# A helical minibinder against a DUF3781 protein

The starting design was a helical minibinder of 77 residues, set against a DUF3781 domain-containing protein from Flavobacteriales. All structures and binding outcomes described here were computed, not measured.

Target sequence: MKNYKKELIDKIGYTELVYGRIKKKLTLDFTNDKIEELILAIISETDEHDFIKTGKNIYITDNIRNIRLTINSYTNRIITADKLNKIKNAKNKQIS

Starting design: NRERELRREIRDSFVILRYIFREDRNDFREGVRTVVRQYRGNRRIVRYFLNLLESFLEGRDPELSRFIRELRREYLQ

This is the structural model for those sequences.
């Protein structure tokens, strides 16, 4: 199996539009460099076996930060980042 | 070649703009302006971009279609 995590870390790209989109979707007041650091940390810290390719996109879900990345698998350019906090609250009630 | 790379960049931005279109029409207009200004010295690339947008907006949003025609007039003369 190819090491897609290392390739993605080396080649991930950002369009001019995506910085503003990520800041808005994640409610962050970060510089562009801080956005890139966050994205690389999520890719680095997520097990490659948990990267999910669906169609043209790779989805990387960071359950600690509650962030999912969507990346174009052909160009290695990030499309968006989303917060995923709603589902975890429902699962916690099942235990008690 | 360089033109093919720029067309690829335009298509990547267009993917993002389709998501923005569903969320906020004002953010869409600002995103379109950002891309046009980024490539304003390259008329072929700007025309390619605006053609994609007009095709996408056809039958969907007449106000945004007018906005695109105004940008075409402003940047492509």
């Amino acid at each position: 199996m190819k090491n897609y995590k290392k390739e993605l870390i080396d080649k991930i790209g950002y369009t001019e539009l995506v910085y503003g989109r990520i800041k808005k979707k994640l409610t962050l007041d970060f510089t562009n460099d801080k956005i890139e650091e966050l994205i690389l940390a999520i890719i680095s810290e997520t097990d490659e076996h948990d990267f999910i390719k669906t169609g043209k996109n790779i989805y990387i879900t960071d359950n600690i930060r509650n962030i999912r990345l969507t990346i174009n698998s052909y160009t290695n350019r990030i499309i968006t980042a989303d917060k995923l906090n709603k589902i975890k609250n429902a699962k916690n009630k099942q235990i008690s | 070649n360089r033109e093919r790379e720029l067309r690829r960049e335009i298509r990547d931005s267009f993917v993002i703009l389709r998501y923005i279109f569903r969320e906020d029409r004002n953010d869409f207009r600002e995103g379109v302006r950002t891309v046009v200004r980024q490539y304003r010295g390259n008329r072929r690339i700007v025309r390619y971009f605006l053609n994609l947008l007009e095709s996408f907006l056809e039958g969907r949003d007449p106000e945004l279609s007018r906005f695109i025609r105004e940008l075409r007039r402003e940047y492509l003369q």

The binder's first two helices faced the target. Its Ile16 lay against target Thr15, Leu17 and Val18, while its own Leu17, Thr34 and Val35 gathered around the target's Leu17. Binder Val15 and Tyr19 rested on Ile79, in a target strand. Around these contacts, acidic binder residues formed salt bridges: Glu9 and Asp12 with target Arg77, Glu23 with Arg21 and Lys25, and Asp27 with Lys24.

## The target's basic side chains

Step 1 combined Ile20→Met, Glu23→Tyr and Asp24→Asn. Predicted binding trailed that of the template, meaning the best design so far, here the starting one. Glu23 had paired with target Arg21 and Lys25, whereas the other two residues had only grazed the target. The variant could not be placed reliably, leaving the cause open.

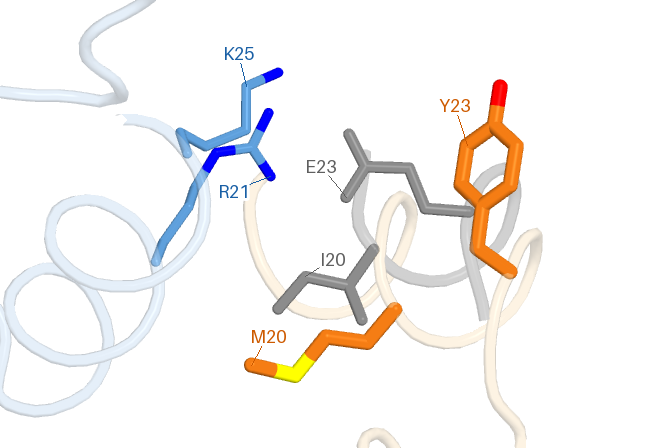
Glu23→Tyr and Ile20→Met beside target Arg21 and Lys25, with old side chains gray, new ones orange and target residues blue. Only one of the repeated predictions is pictured each time, with dashes for its possible hydrogen bonds; only those that persist from model to model count as bonds in the text.

Step 2, with Asp12→Tyr, Glu23→Trp and Gln38→Ala, gave a far weaker predicted binder than the template. Bulky, neutral rings replaced the acids that had paired with target Arg77, Arg21 and Lys25; Gln38 had merely brushed target Glu16. Losing the Asp12 salt bridge may have mattered, but no dependable structure emerged to support this.

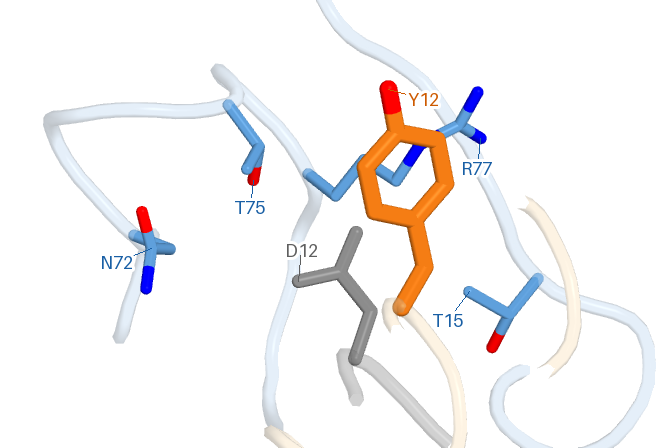
Asp12→Tyr among target Thr15, Asn72, Thr75 and Arg77.

## The surface around target Ile79 and Leu17

When step 3 introduced Val15→Asn, Tyr19→Trp and Arg66→Ala, the modelled complex was about as tight as before, and the template stayed. Asn15 only skimmed target Asn72 and Ile79, where valine had sat against Ile79. Trp19 kept its contact with Ile79 and traded target Arg21 for Thr70. Position 66 made no lasting contact. Small gains and losses may have cancelled.

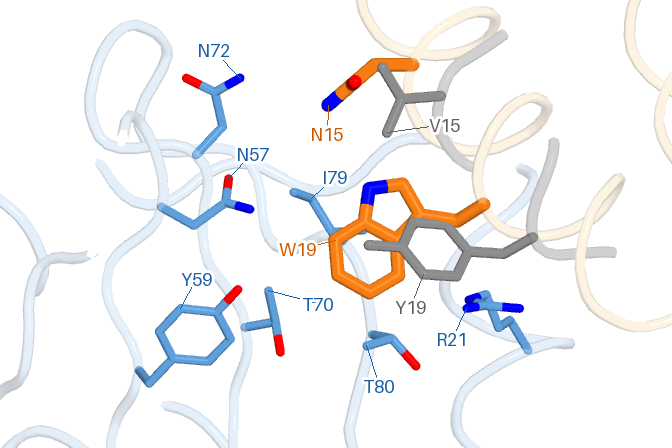
Tyr19→Trp and Val15→Asn with target residues including Arg21, Thr70, Asn72 and Ile79.

Step 4 made Ile16→Glu, Leu17→Lys and Ile20→Gln. Computed binding fell far behind the template's. Binder Ile16 and Leu17 had covered the target's Leu17, and Ile20 had lightly touched its Arg21. No reliable arrangement was found. Burying charges against nonpolar surface strips them of water without compensation, a plausible reason for the loss.

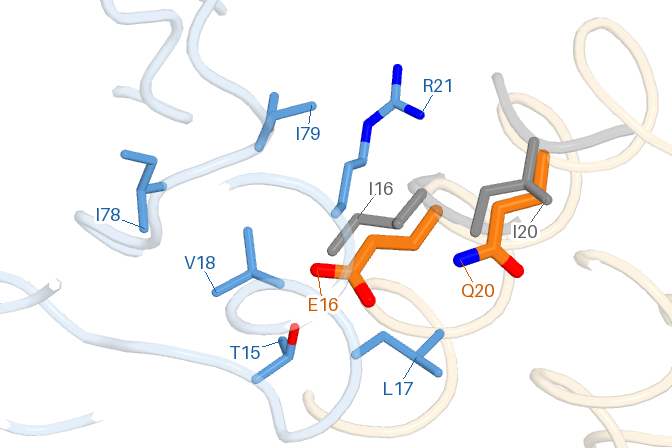
Ile16→Glu and Ile20→Gln, laid onto the earlier design's pose, near target Thr15, Leu17, Val18 and Arg21.

In step 5, the binder with Ile16→Trp, Tyr19→Lys and Val35→Ser was predicted to be far weaker than the template. The old side chains had together covered target Thr15, Leu17, Val18, Arg21 and Ile79. An oversized ring and two more polar replacements probably suited that surface poorly, though the variant's position was too uncertain to tell.

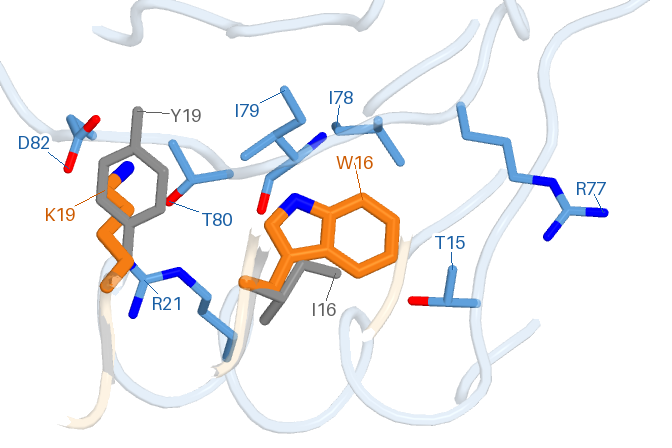
Ile16→Trp and Tyr19→Lys, laid onto the earlier design's pose, with target residues including Thr15, Arg21 and Ile79.

## The binder's first and fourth helices

With Glu23→His, Ile68→Val and Tyr75→Phe in step 6, the predicted complex was tighter, and this variant became the template. None of the new side chains touched the target steadily. The Glu23 salt bridges disappeared, but binder Asp24 now paired with target Arg21, and Tyr19 reached target Thr70 and Thr80, while Val35 left the target's Leu17. The gain may have come from this resettling, and no single change could be credited. Glu23 had proved dispensable.

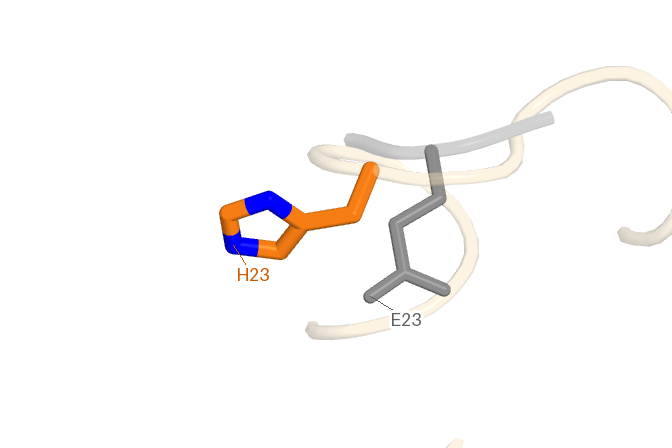
Glu23→His, with the old binder laid onto the new pose and no target residue close enough to draw.

Step 7 made Val15→Asp alone. Predicted binding surpassed the template's, and the change was carried forward. Valine had offered only nonpolar contact with target Ile79. Aspartate kept that contact and added a salt bridge to target Lys56 and a hydrogen bond to Asn72. Binder Ile16 also reached Ile79, while Tyr19 left Thr70. A short acid apparently satisfied polar neighbours that valine could not.

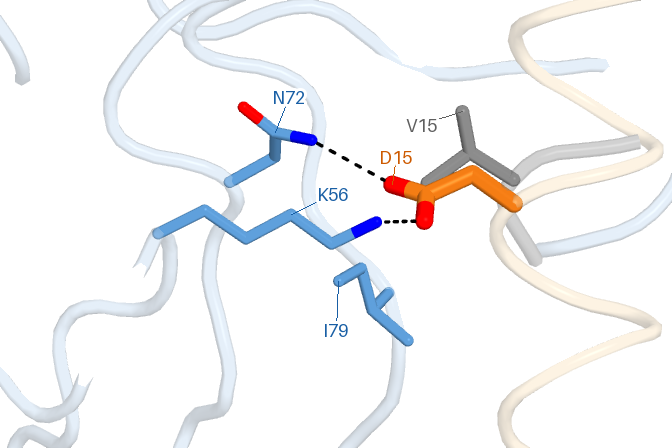
Val15→Asp beside target Lys56, Asn72 and Ile79.

Step 8, Pro62→Ala, produced a binder predicted to be comparable to the template, and was not kept. Neither residue at this site in the fourth helix made steady contact with the target, consistent with the lack of effect.

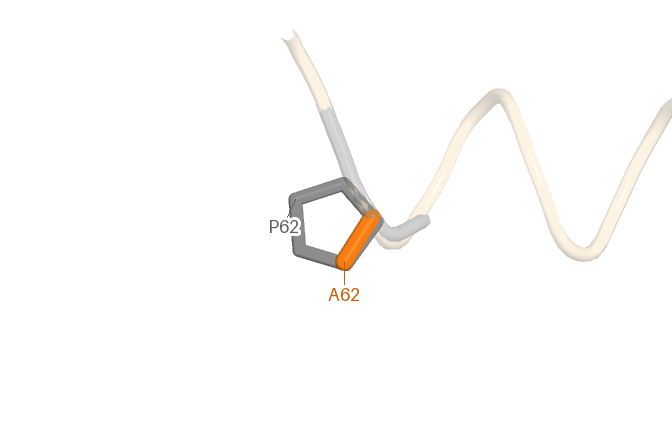
Pro62→Ala, with the old binder laid onto the new pose and no target residue near enough to show.

## Around target Arg21

When step 9 introduced Leu17→Phe, Tyr19→Phe and Ile20→Thr, the modelled complex was far weaker. Phe17 lost touch with the target's Leu17, and Thr20 scarcely reached Arg21, on which isoleucine had rested. Phe19 still covered target Ile79 and Thr80 and added Thr70. Binder Asp24 lost its salt bridges to Arg21 and Lys25, and Ile16 shifted from target Thr15 to Arg21. These losses seemingly outweighed new contacts made by binder Ser13.

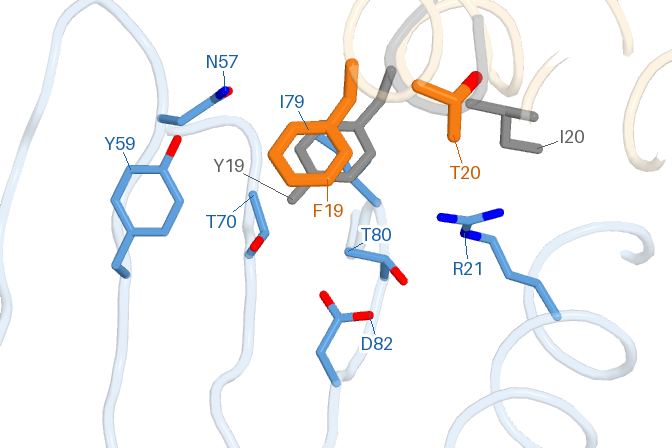
Tyr19→Phe and Ile20→Thr with target residues including Arg21, Thr70, Ile79 and Thr80.

Step 10, with Ile20→Val, Gly31→Asn and Val32→Ala, gave a stronger predicted binder, which became the template. Glycine, lacking a side chain, had hardly reached the target's Leu17. Asn31 lay against both that leucine and Arg21 and hydrogen-bonded to the arginine. Val20 preserved contact with Arg21, and position 32 made no steady contact. Binder Tyr19 regained target Thr70, while the two Leu17 side chains eased apart. Asn31 was the likeliest contributor, but was never tested alone.

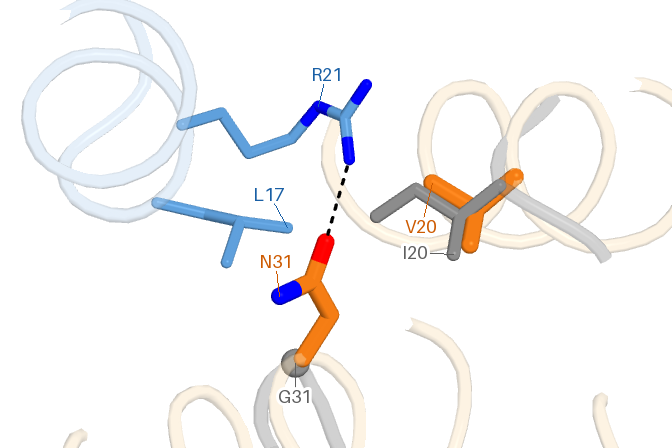
Gly31→Asn and Ile20→Val beside target Leu17 and Arg21.

## The target's loops and strands

With Asp12→Thr in step 11, the computed complex was far weaker. Threonine still lay against target Arg77, hydrogen-bonded to it and also touched Thr15, but the salt bridge was gone, and binder Ile16 lost its own contact with Thr15. This single change suggested that a neutral hydrogen bond could not replace a negative charge opposite Arg77.

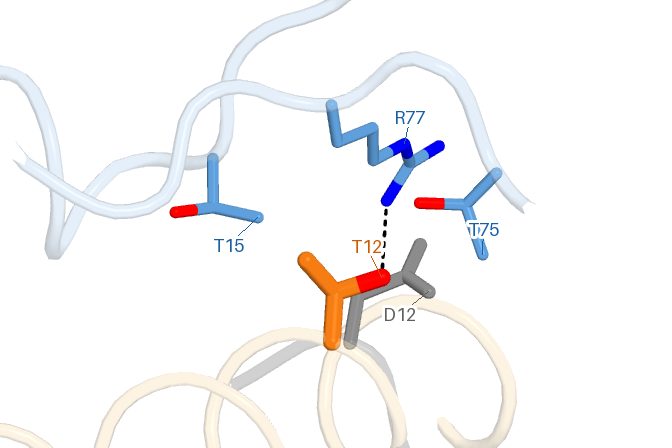
Asp12→Thr beside target Thr15, Thr75 and Arg77.

Step 12 combined Asp15→Ala, Leu17→Ile and Asn31→Ser. Predicted binding trailed the template's. Alanine gave up the polar links to target Lys56 and Asn72, and serine lost the hydrogen bond and packing with Arg21. Ile17 met the target's Leu17 as binder Val35 left it, and binder Asp24 and Asp27 made new contacts with Arg21. These gains apparently did not replace what positions 15 and 31 had supplied.

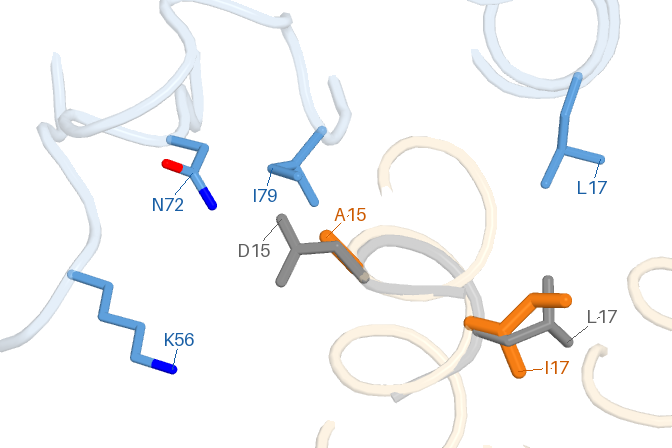
Asp15→Ala and Leu17→Ile with target Leu17, Lys56, Asn72 and Ile79.

In step 13, the binder with Tyr19→Trp alone was predicted to be weaker than the template. Both rings covered target Thr70, Ile79 and Thr80. Binder Asp27 gained a salt bridge to Arg21, and Asp24 was no longer close to the like charge of target Asp82, so the contacts did not explain the decline. Tryptophan had brought no net loss in step 3, but alongside other changes and on an earlier template.

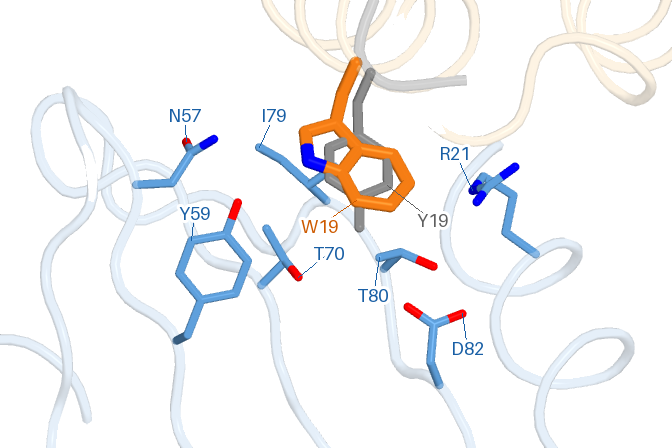
Tyr19→Trp with target residues including Arg21, Thr70, Ile79 and Thr80.

## The charged rim

When step 14 introduced Glu30→Val, the predicted complex was far weaker. Glu30, in the second helix, had formed a salt bridge with target Lys24, whereas valine made no lasting contact. The lost charge pair was the simplest explanation, although valine's lower preference for helices may also have counted.

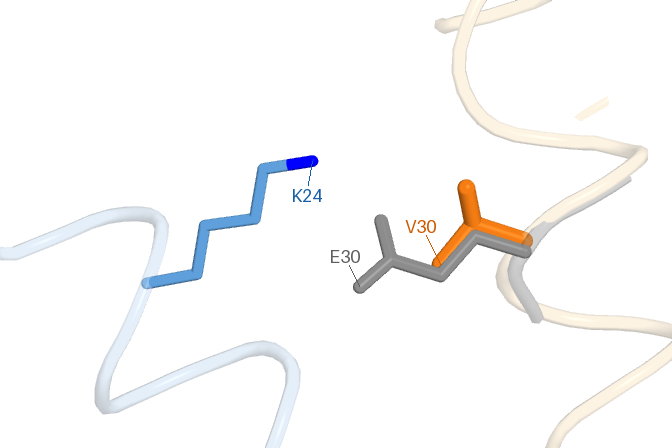
Glu30→Val beside target Lys24.

Step 15 made Ser13→Asp, Arg18→Ile and Glu30→Arg. Modelled binding fell far short of the template's. Ser13 had brushed target Thr15 and Leu17, and Arg18 had sat near the like charge of Lys56. Any relief of that repulsion was perhaps outweighed by reversing the charge opposite target Lys24, but the variant had no trustworthy placement.

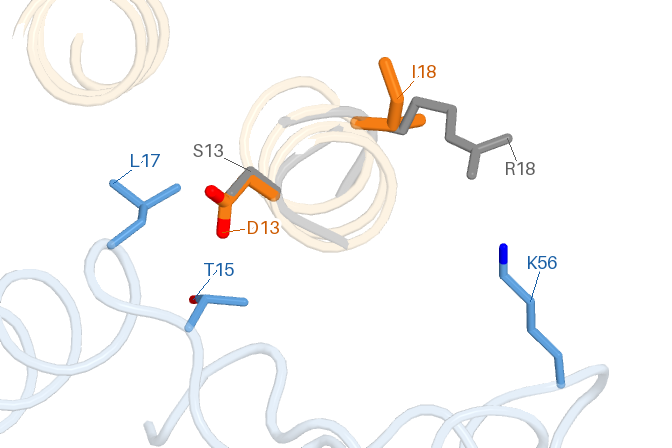
Ser13→Asp and Arg18→Ile, laid onto the earlier design's pose, near target Thr15, Leu17 and Lys56.

Step 16, with Arg8→Tyr, Ile16→Thr and Asp24→Tyr, gave a far weaker predicted binder. Arg8 had been near the like charge of target Arg77, but Ile16 had nestled among target Thr15, Leu17, Val18 and Ile79, and Asp24 had paired with Arg21 and Lys25. No reliable complex emerged; weakening the nonpolar centre while removing salt bridges was a plausible cause.

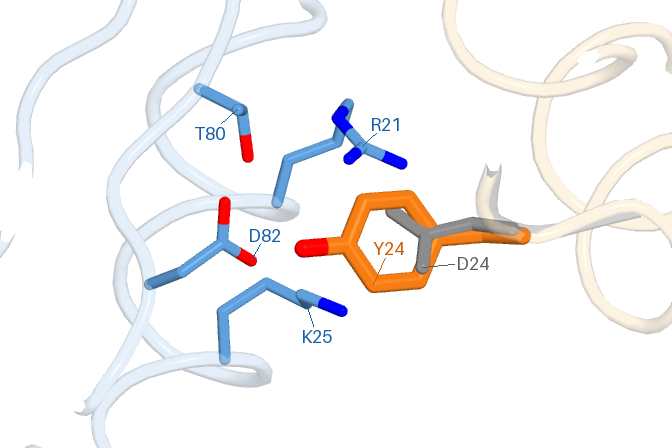
Asp24→Tyr, laid onto the earlier design's pose, near target Arg21, Lys25, Thr80 and Asp82.

## The whole interface

The best design was the template from step 10, carrying Val15→Asp, Ile20→Val, Glu23→His, Gly31→Asn, Val32→Ala, Ile68→Val and Tyr75→Phe. Its predicted binding was far better than the starting design's, and its interface was modelled with confidence.

Final design: NRERELRREIRDSFDILRYVFRHDRNDFRENARTVVRQYRGNRRIVRYFLNLLESFLEGRDPELSRFVRELRREFLQ

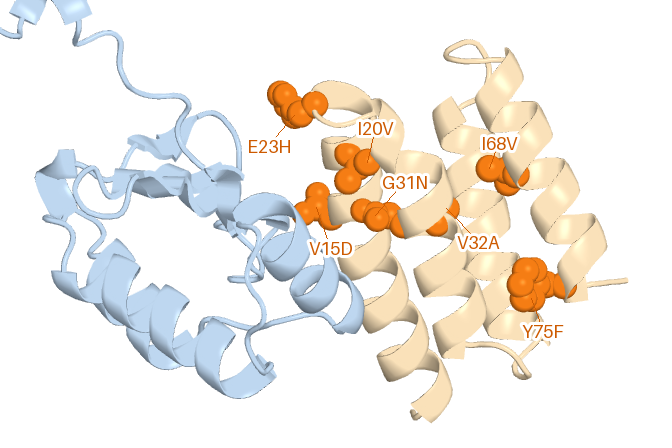
The whole final complex, with the target pale blue, the binder pale orange and side chains that differ from the start as orange spheres.

The predictions favored a nonpolar centre bordered by acids. Single changes gave the clearest evidence: binder Asp12 opposite target Arg77, Asp15 beside Lys56 and Asn72, and Glu30 opposite Lys24. At binder position 19, over target Thr70, Ile79 and Thr80, tyrosine was preferred to tryptophan in the final setting.

Less directly, contacts and combined changes supported a branched nonpolar Ile16 at the binder's centre, a compact nonpolar residue at 20 and a hydrogen-bonding Asn31 against target Arg21. Binder Thr34 and Val35 covered the target's Leu17, while Asp24 and Asp27 met its basic helix residues. The predictions argued against neutralizing or reversing the acids at 12, 15 and 30, and against combinations that put a charged, polar or bulky side chain at 16.